A proline in an exposed loop of a bacterial lactonase family protein sits against both chains of the antibody Fv studied here. The rest of the site spreads over neighbouring strands and loops, mixing acidic and hydrophobic side chains.

Target: MTISDADARPRAVLGYLPDGTTNLVFADAQGTSRAVVGVEPDGSTHALFSDRAGKIRTLVGVGADGVPSVSVLNENQGGGSPEAP

Starting Fv: VH: DVQLQESGPSLVKPSQTLSLTCSVTGDSVTRGRWSWIRKFPGNRLEYMGYVDDSGDAYYNPSLKSRISITRDTSKNQYYLDLNSVTTEDTATYYCANPSYNYWGQGTLVTVSA VL: DIVLTQSPATLSVTPGNSVSLSCRASQSVDHYLHWYQQKSHESPRLLIKFVVFLLSGIPSRFSGSGSGTDFTLSINSVETEDFGMYFCQQLTQLPITFGGGTKLEIK

Backbone model:
């Protein structure tokens, strides 16, 4: 299920990935995925937010073991300011 | 306490069918996607296919019609059949449910005359 | 098929030093890239999913980064238990494919 803009570029996609993950993806006009919400086959959940280069900068999730996580990443995705739990 | 264990022959002759069994304990083969993955000499991994919770299978197109993956829910097992093998099918074969990070220990199968 | 190219093929490191392993995709895989570790005589083990998500129980010295076609696995202060093979895997489209691997070995 895909919502497209006037130039037929996909802007929102409800998908089912090869591994069985179900997700909802919002893309910008350049085709870059910017926001994602998904449920994985093991029951894990996630929400991912990316910058204009497509790099994930904010992520939240709950693992299959029930453990929540929240991360805020800098432009290099490694040494950024940690998000408090 | 989920365990996956591959069983089957370690040596198969060219043109024969390679048949492997994965025995699963601690979870049901009706839950999720139960895969076969192989590692060739030289460390290349290939995702061969899976059988899912409906009993439907997916096969890597590279294996064409040579592959069959099936299950037996009463025995809690699933199976790989690979027809018409050649020496290029020599590999370590893993049964796996990667979404849950469940892997068997792997079994080396050598195809040799 | 999407080809994943890992470099270097072999990376020698003294324990305590940090390393970065590269994975490049032949076309965009968006964020649908996982990292596996496989030690000698063991099965593959999932370390990182969706580029950046560390699985529970994986040491925090492991991290992932990248997007689209260029991805990196970083290990800060390598420990002796980290030696082995590392594979990237894409799952944006069928067939699911793996990279050729990087062997991390003691210098």
């Amino acid at each position: 299920m895909t919502i497209s803009d006037a130039d037929a570029r996909p802007r929102a996609v409800l998908g089912y990935l090869p591994d069985g993950t179900t997700n909802l993806v919002f893309a910008d006009a350049q085709g870059t995925s910017r926001a994602v919400v998904g449920v994985e086959p093991d029951g894990s959940t996630h929400a991912l937010f990316s910058d204009r280069a497509g790099k994930i900068r904010t992520l939240v999730g709950v693992g299959a073991d029930g453990v929540p996580s929240v991360s805020v990443l800098n432009e290099n995705q490694g040494g950024g300011s940690p998000e408090a739990p | 306490d989920v365990q996956l264990q591959e069983s089957g022959p370690s040596l198969v002759k060219p043109s024969q069918t390679l048949s492997l069994t994965c025995s699963v304990t601690g979870d049901s083969v009706t839950r999720g996607r139960w895969s076969w993955i192989r590692k060739f000499p030289g460390n290349r991994l290939e995702y061969m296919g899976y059988v899912d919770d409906s009993g439907d299978a997916y096969y890597n197109p590279s294996l064409k019609s040579r592959i069959s993956i099936t299950r037996d829910t009463s025995k809690n097992q699933y199976y790989l059949d690979l027809n018409s093998v050649t020496t290029e099918d020599t590999a370590t074969y893993y049964c796996a449910n990667p979404s849950y990070n469940y892997w068997g220990q792997g079994t080396l199968v050598t195809v040799s005359a | 098929d999407i080809v994943l190219t890992q470099s270097p093929a072999t990376l020698s490191v003294t324990p305590g030093n940090s390393v970065s392993l590269s994975c490049r995709a032949s076309q965009s895989v968006d964020h649908y890239l996982h990292w596996y570790q496989q030690k000698s005589h063991e099965s593959p083990r999932l370390l990182i999913k969706f580029v950046v998500f560390l699985l529970s129980g994986i040491p925090s010295r492991f991290s992932g980064s990248g997007s689209g076609t260029d991805f990196t696995l970083s290990i800060n202060s390598v420990e002796t238990e980290d030696f082995g093979m590392y594979f990237c895997q894409q799952l944006t489209q069928l067939p699911i494919t793996f990279g050729g691997g990087t062997k991390l070995e003691i210098k």

All structures and binding effects below come from modelling, and none is an experimental result. Numbering runs sequentially along each chain. Each design is compared with the template, the best design so far.

At the start, the target's Pro18 and Asp19 lie between heavy-chain Arg33 and light-chain CDR-L3. Heavy-chain CDR-H3 meets target Pro41 and Asp42, while light-chain CDR-L2 covers the strands bearing Glu40, His46, Leu48 and Leu59.

## Design 1: heavy-chain 50 and 100

Heavy-chain Tyr50Glu/Tyr100Glu sharply reduces predicted binding. In the template, Tyr50 grazes target Pro18, and Tyr100 lies against Pro41 and Asp42, hydrogen bonding to the Pro41 backbone. The variant has no reliable pose. Added negative charge may be unwelcome near these acidic loops.

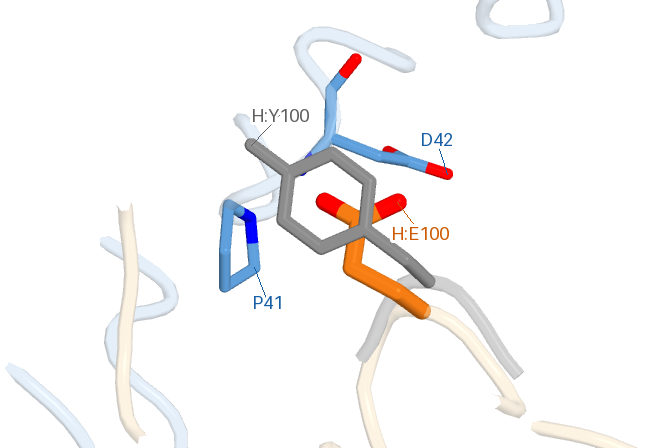
Heavy-chain Tyr100Glu beside target Pro41 and Asp42, with the old side chain gray, the new one orange and target residues blue. Dashes in these pictures mark polar contacts in a single prediction; the text counts only contacts that most of the models share.

## Design 2: heavy-chain 99, light-chain 92

Heavy-chain Ser99Arg with light-chain Thr92Lys is predicted to impair binding severely. Ser99 rests on target Pro41, and Thr92 only skims Pro18. The new complex cannot be placed with confidence. Positive charge might seem suited to the nearby acids, but these long side chains may lack room.

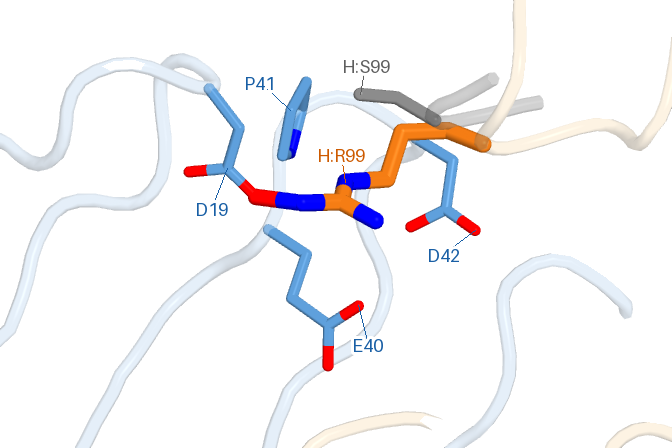
Heavy-chain Ser99Arg with target Asp19, Glu40, Pro41 and Asp42.

## Design 3: heavy-chain 99, light-chain 53

With heavy-chain Ser99Gly and light-chain Phe53Met, predicted binding is improved. Gly99 only brushes the target's Asp19, Pro41 and Asp42. Met53 keeps the phenylalanine's contact with Leu59 but gives up His46 and Leu48. Heavy-chain Arg33 trades packing on Asp19 for a hydrogen bond to the Leu17 backbone. Less bulk may let the surfaces settle together, though neither edit is tested alone. Both enter the template.

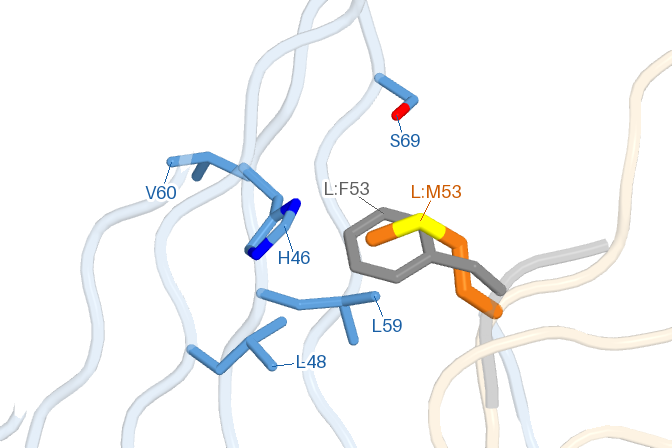
Light-chain Phe53Met near target His46, Leu48 and Leu59.

## Design 4: light-chain 91

Light-chain Leu91Ser reduces predicted binding. Both side chains touch target Asp19, but heavy-chain Arg33 loses its bond to the Leu17 backbone. Serine probably fills the space beside this loop less well than leucine, which stays.

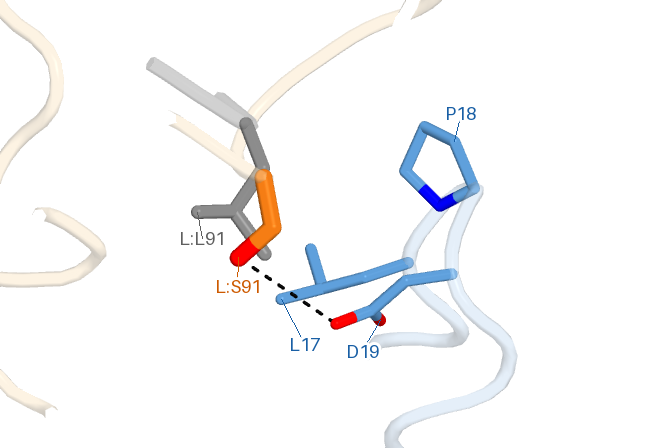
Light-chain Leu91Ser beside target Leu17, Pro18 and Asp19.

## Design 5: light-chain 50 and 52

Predicted binding falls steeply with light-chain Phe50Trp/Val52Trp. The template's Phe50 covers target Glu40, His46 and Leu48, while Val52 nestles among Ile56, Leu59, Leu73 and Gln77. No dependable pose emerges, suggesting that this close-fitting surface cannot take both large indole rings.

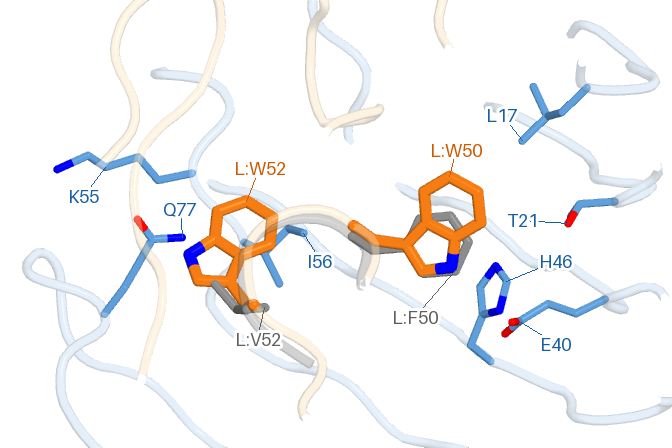
Light-chain Phe50Trp/Val52Trp, laid onto the earlier pose, with target Glu40, His46, Ile56 and Gln77.

## Design 6: heavy-chain 99, light-chain 91

Heavy-chain Gly99Pro plus light-chain Leu91Val is predicted to impair binding. Pro99 packs against target Pro41, which glycine hardly reaches, and Val91 still meets Asp19. The contacts show no obvious loss. Proline may constrain CDR-H3, or the shorter valine may leave a gap.

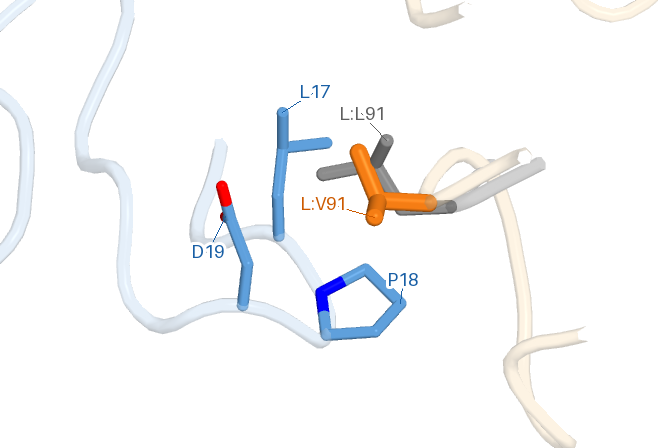
Light-chain Leu91Val next to target Leu17, Pro18 and Asp19.

## Design 7: heavy-chain 33, light-chain 93

For heavy-chain Arg33Trp with light-chain Gln93Leu, predicted binding is reduced. Arg33 packs on target Tyr16 and Pro18 and hydrogen bonds to the backbone of Leu17 and Pro18. Trp33 lies on Asp19 and Gly20 instead, without those bonds. Light-chain position 93 remains at the fringe of Pro18, so losing the arginine is the likelier cause.

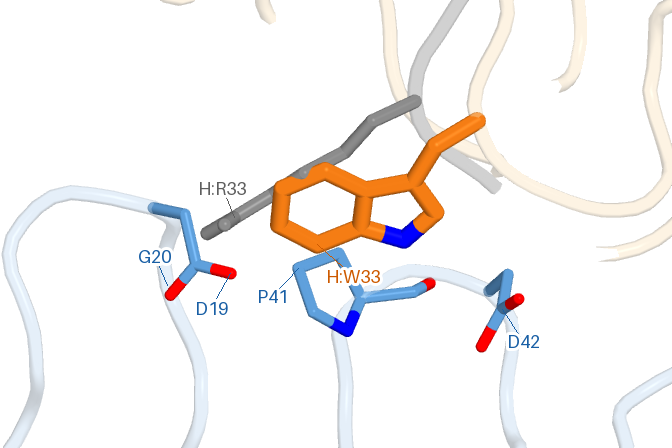
Heavy-chain Arg33Trp with target Asp19 and Gly20, the old binder laid onto the new pose.

## Design 8: heavy-chain 99

Heavy-chain Gly99Met alone causes a large drop in predicted binding. Methionine reaches target Asp42, but heavy-chain Tyr100 loses its bond to the Pro41 backbone, and Arg33 slips from Tyr16 and Leu17 toward Asp19. A long side chain here seems to displace its neighbours, which would also fit the arginine of design 2.

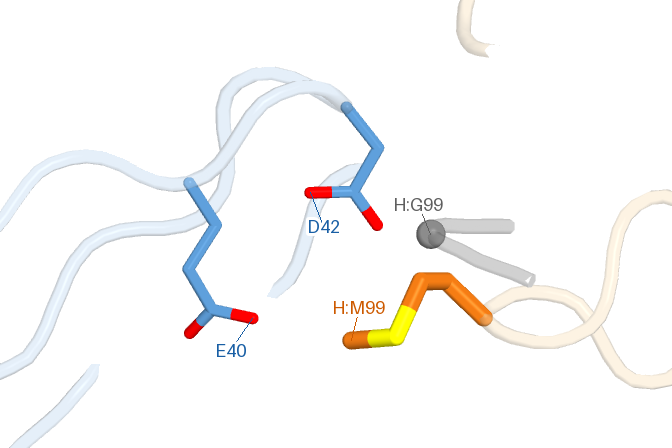
Heavy-chain Gly99Met with target Glu40 and Asp42, the old binder laid onto the new pose.

## Design 9: light-chain 53

Light-chain Met53Lys is predicted to improve binding. Lysine keeps the contact with target Leu59 and adds a salt bridge to Glu40. Its hydrocarbon stem can stand in for methionine while its charged tip reaches the acid. That apparently outweighs the losses nearby: light-chain Lys49 gives up packing on Glu40 and a hydrogen bond to Ser44, and Phe50 leaves Leu48. Lys53 is carried forward.

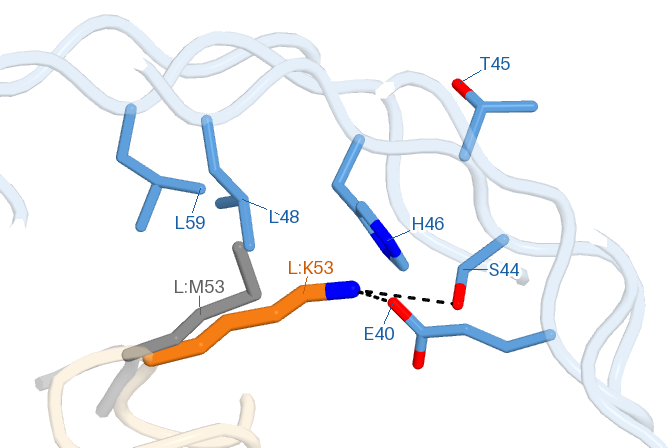
Light-chain Met53Lys among target Glu40, His46, Leu48 and Leu59.

## Design 10: light-chain 91 and 94

Predicted binding is improved by light-chain Leu91Ile/Leu94Glu. Position 91 still packs on target Asp19 and position 94 on Pro18, so the contacts do not explain the gain. Isoleucine may fit more snugly, or glutamate may better suit a partly exposed spot. The template takes both edits.

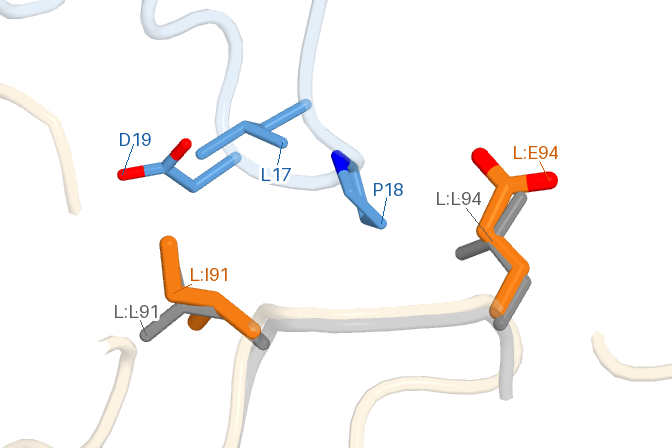
Light-chain Leu91Ile/Leu94Glu around target Leu17, Pro18 and Asp19.

## Design 11: light-chain 92 and 93

Light-chain Thr92Asp/Gln93Val lowers predicted binding. Both positions scarcely touch target Pro18, before or after. The losses are farther off, where light-chain His31 leaves Leu48, and Val52 and Ser65 leave Gln77. The edits may subtly change how the light chain sits.

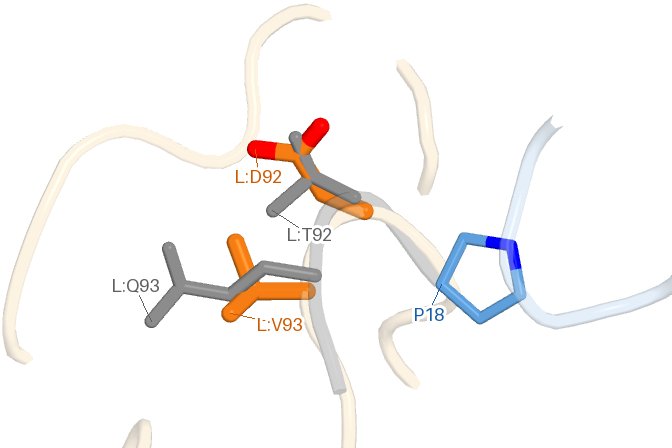
Light-chain Thr92Asp/Gln93Val near target Pro18.

## Design 12: light-chain 50 and 56

With light-chain Phe50Tyr/Ser56Val, predicted binding is reduced. Tyr50 makes new hydrogen bonds to target Glu40 and His46 and packs on Leu48, but light-chain Lys53 loses its salt bridge to Glu40. Val56 drops the serine's faint contact with Asp65. The tyrosine hydroxyl may compete with lysine for the acid, so that extra hydrogen bonds come at a net cost.

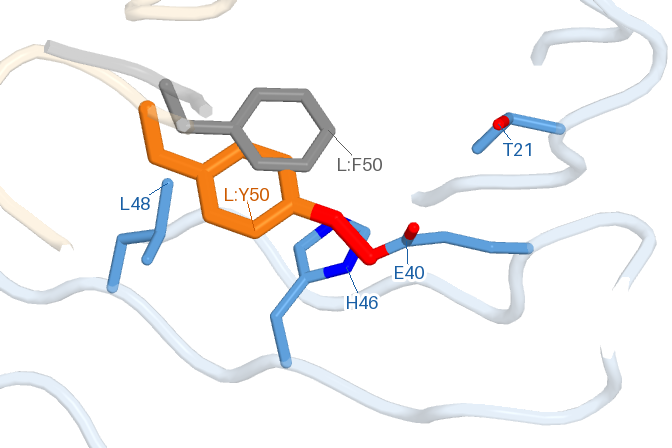
Light-chain Phe50Tyr with target Thr21, Glu40, His46 and Leu48.

## Design 13: light-chain 92

On its own, light-chain Thr92Asp is predicted to impair binding. The residue stays marginal to target Pro18, yet light-chain Val52, Ser65 and Gly66 all lose hold of Gln77. Light-chain Phe50 and Lys53 gain packing on Thr21 and Glu40, respectively. The effect looks indirect, and this edit could account for the decline in design 11.

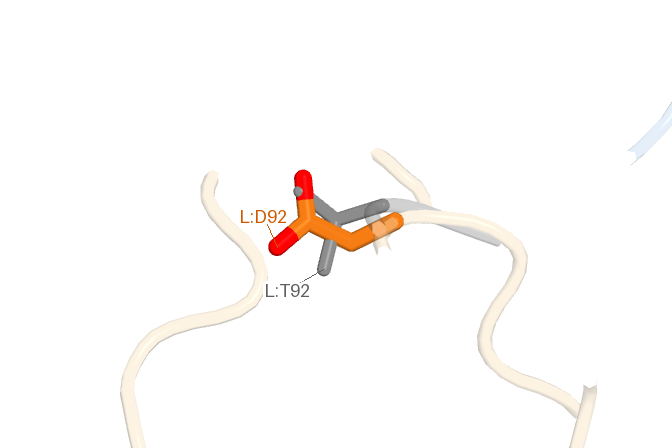
Light-chain Thr92Asp, with no target residue close enough to be drawn.

## Design 14: light-chain 91 and 96

Light-chain Ile91Thr/Ile96Leu weakens predicted binding. The two positions keep their contacts with target Asp19 and Pro18, while light-chain His31 moves from Leu48 toward the target's Ser33, Ser50 and Gly54. Like serine and valine, threonine may be too small at 91, although Leu96 could share the blame.

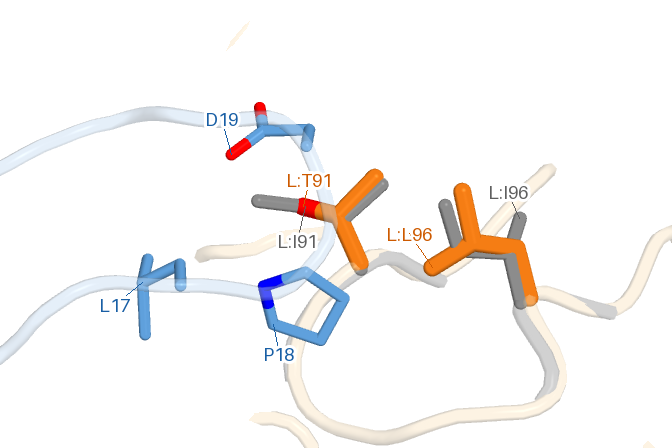
Light-chain Ile91Thr/Ile96Leu beside target Leu17, Pro18 and Asp19.

## Design 15: light-chain 31

Predicted binding is essentially unchanged by light-chain His31Met. Methionine retains target Val36 and Ile56, and light-chain Phe50 picks up the Leu48 contact that histidine made. Heavy-chain Tyr100 loses its bond to the Pro41 backbone. Either side chain appears able to cover this hydrophobic patch, and the template keeps His31.

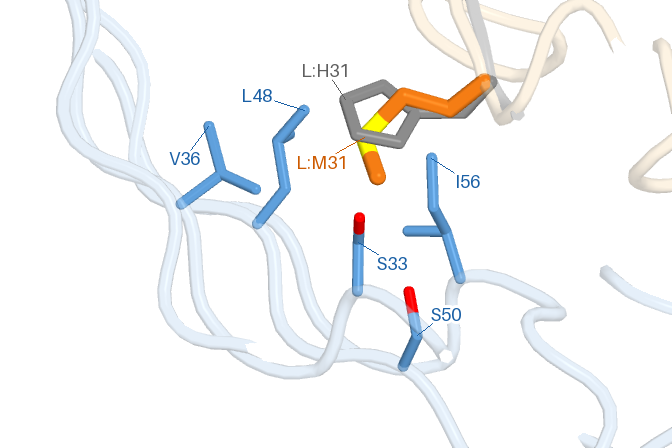
Light-chain His31Met near target Val36, Leu48 and Ile56.

## Design 16: heavy-chain 100

Heavy-chain Tyr100Asn leaves predicted binding about the same. Asparagine touches target Asp42 but neither packs on Pro41 nor bonds to its backbone. The ring therefore seems dispensable, and design 1 more likely suffers from the added charge or the edit at heavy-chain 50. Tyr100 remains.

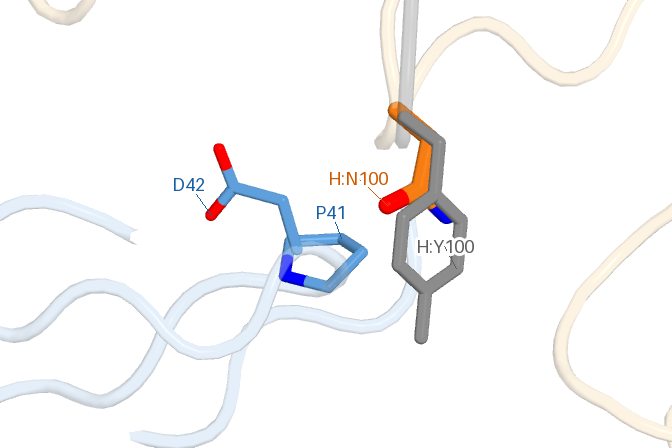
Heavy-chain Tyr100Asn beside target Pro41 and Asp42.

## Design 17: heavy-chain 33 and 99

Heavy-chain Arg33Gly/Gly99Asn greatly reduces predicted binding. Gly33 has no stable contact to replace arginine's hold on target Tyr16, Pro18 and Asp19. Asn99 hydrogen bonds to Glu40 and Asp42, and the pose shifts, bringing heavy-chain Tyr50 and Tyr58 onto the Pro18 loop while light-chain Phe50 leaves Glu40. The new contacts apparently cannot compensate.

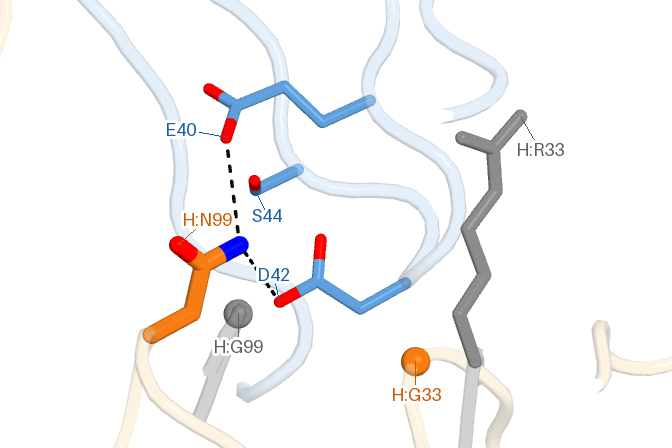
Heavy-chain Arg33Gly/Gly99Asn with target Glu40, Asp42 and Ser44, the old binder laid onto the new pose.

## Design 18: heavy-chain 33

Heavy-chain Arg33Tyr is predicted to impair binding severely. Like tryptophan, tyrosine settles on target Asp19 and Gly20, without arginine's hydrogen bonds to Tyr16 and the Pro18 backbone. Light-chain His31 also loses Leu48. This single edit suggests that a ring cannot replace arginine's reach and hydrogen-bond donors.

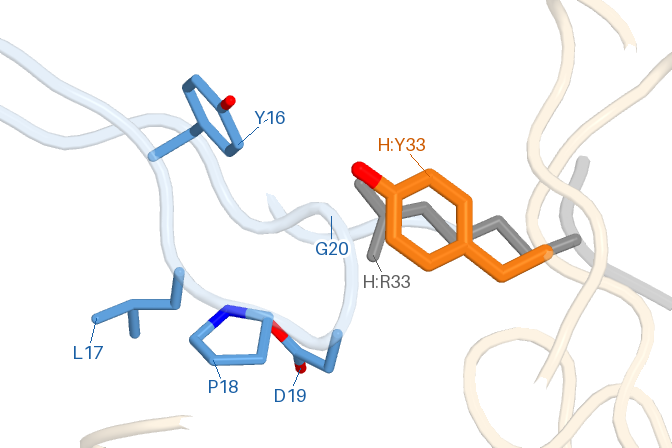
Heavy-chain Arg33Tyr along the target segment from Tyr16 to Gly20.

## The resulting Fv

Design 10 is the best overall, with a confidently modelled interface and predicted binding greatly improved over the start. It carries heavy-chain Ser99Gly and light-chain Phe53Lys/Leu91Ile/Leu94Glu.

Final Fv: VH: DVQLQESGPSLVKPSQTLSLTCSVTGDSVTRGRWSWIRKFPGNRLEYMGYVDDSGDAYYNPSLKSRISITRDTSKNQYYLDLNSVTTEDTATYYCANPGYNYWGQGTLVTVSA VL: DIVLTQSPATLSVTPGNSVSLSCRASQSVDHYLHWYQQKSHESPRLLIKFVVKLLSGIPSRFSGSGSGTDFTLSINSVETEDFGMYFCQQITQEPITFGGGTKLEIK

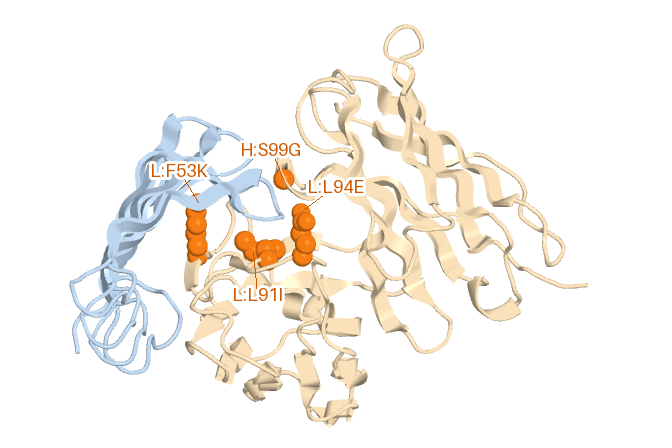
The final complex, with the target pale blue, the binder pale orange and the side chains that differ from the start as orange spheres.

## What the target wants

Around the target's Pro18 loop, the predictions favor arginine at heavy-chain 33, bonding to Tyr16 and the loop backbone, and a hydrophobic side chain the size of leucine or isoleucine at light-chain 91. Light-chain Glu94 and Ile96 pack on Pro18 in the best design, though their separate contributions are unknown. Near target Pro41, glycine is favored at heavy-chain 99, while heavy-chain 100 accepts tyrosine or asparagine.

On the strands, the favored arrangement has light-chain Lys49 and Lys53 pairing with target Glu40, Phe50 over His46, and a compact Val52 against Ile56 and Leu73. Light-chain 31 can be histidine or methionine. Light-chain Asp30, Tyr32 and the framework from Ser63 to Ser67 add contacts, but are never varied.

The predictions argue against replacing heavy-chain Arg33, adding bulk at heavy-chain 99, shrinking light-chain 91 or placing aspartate at light-chain 92. They also disfavor paired glutamates at heavy-chain 50 and 100, paired tryptophans in CDR-L2, and new hydrogen bonds that come at the expense of light-chain Lys53's salt bridge to target Glu40.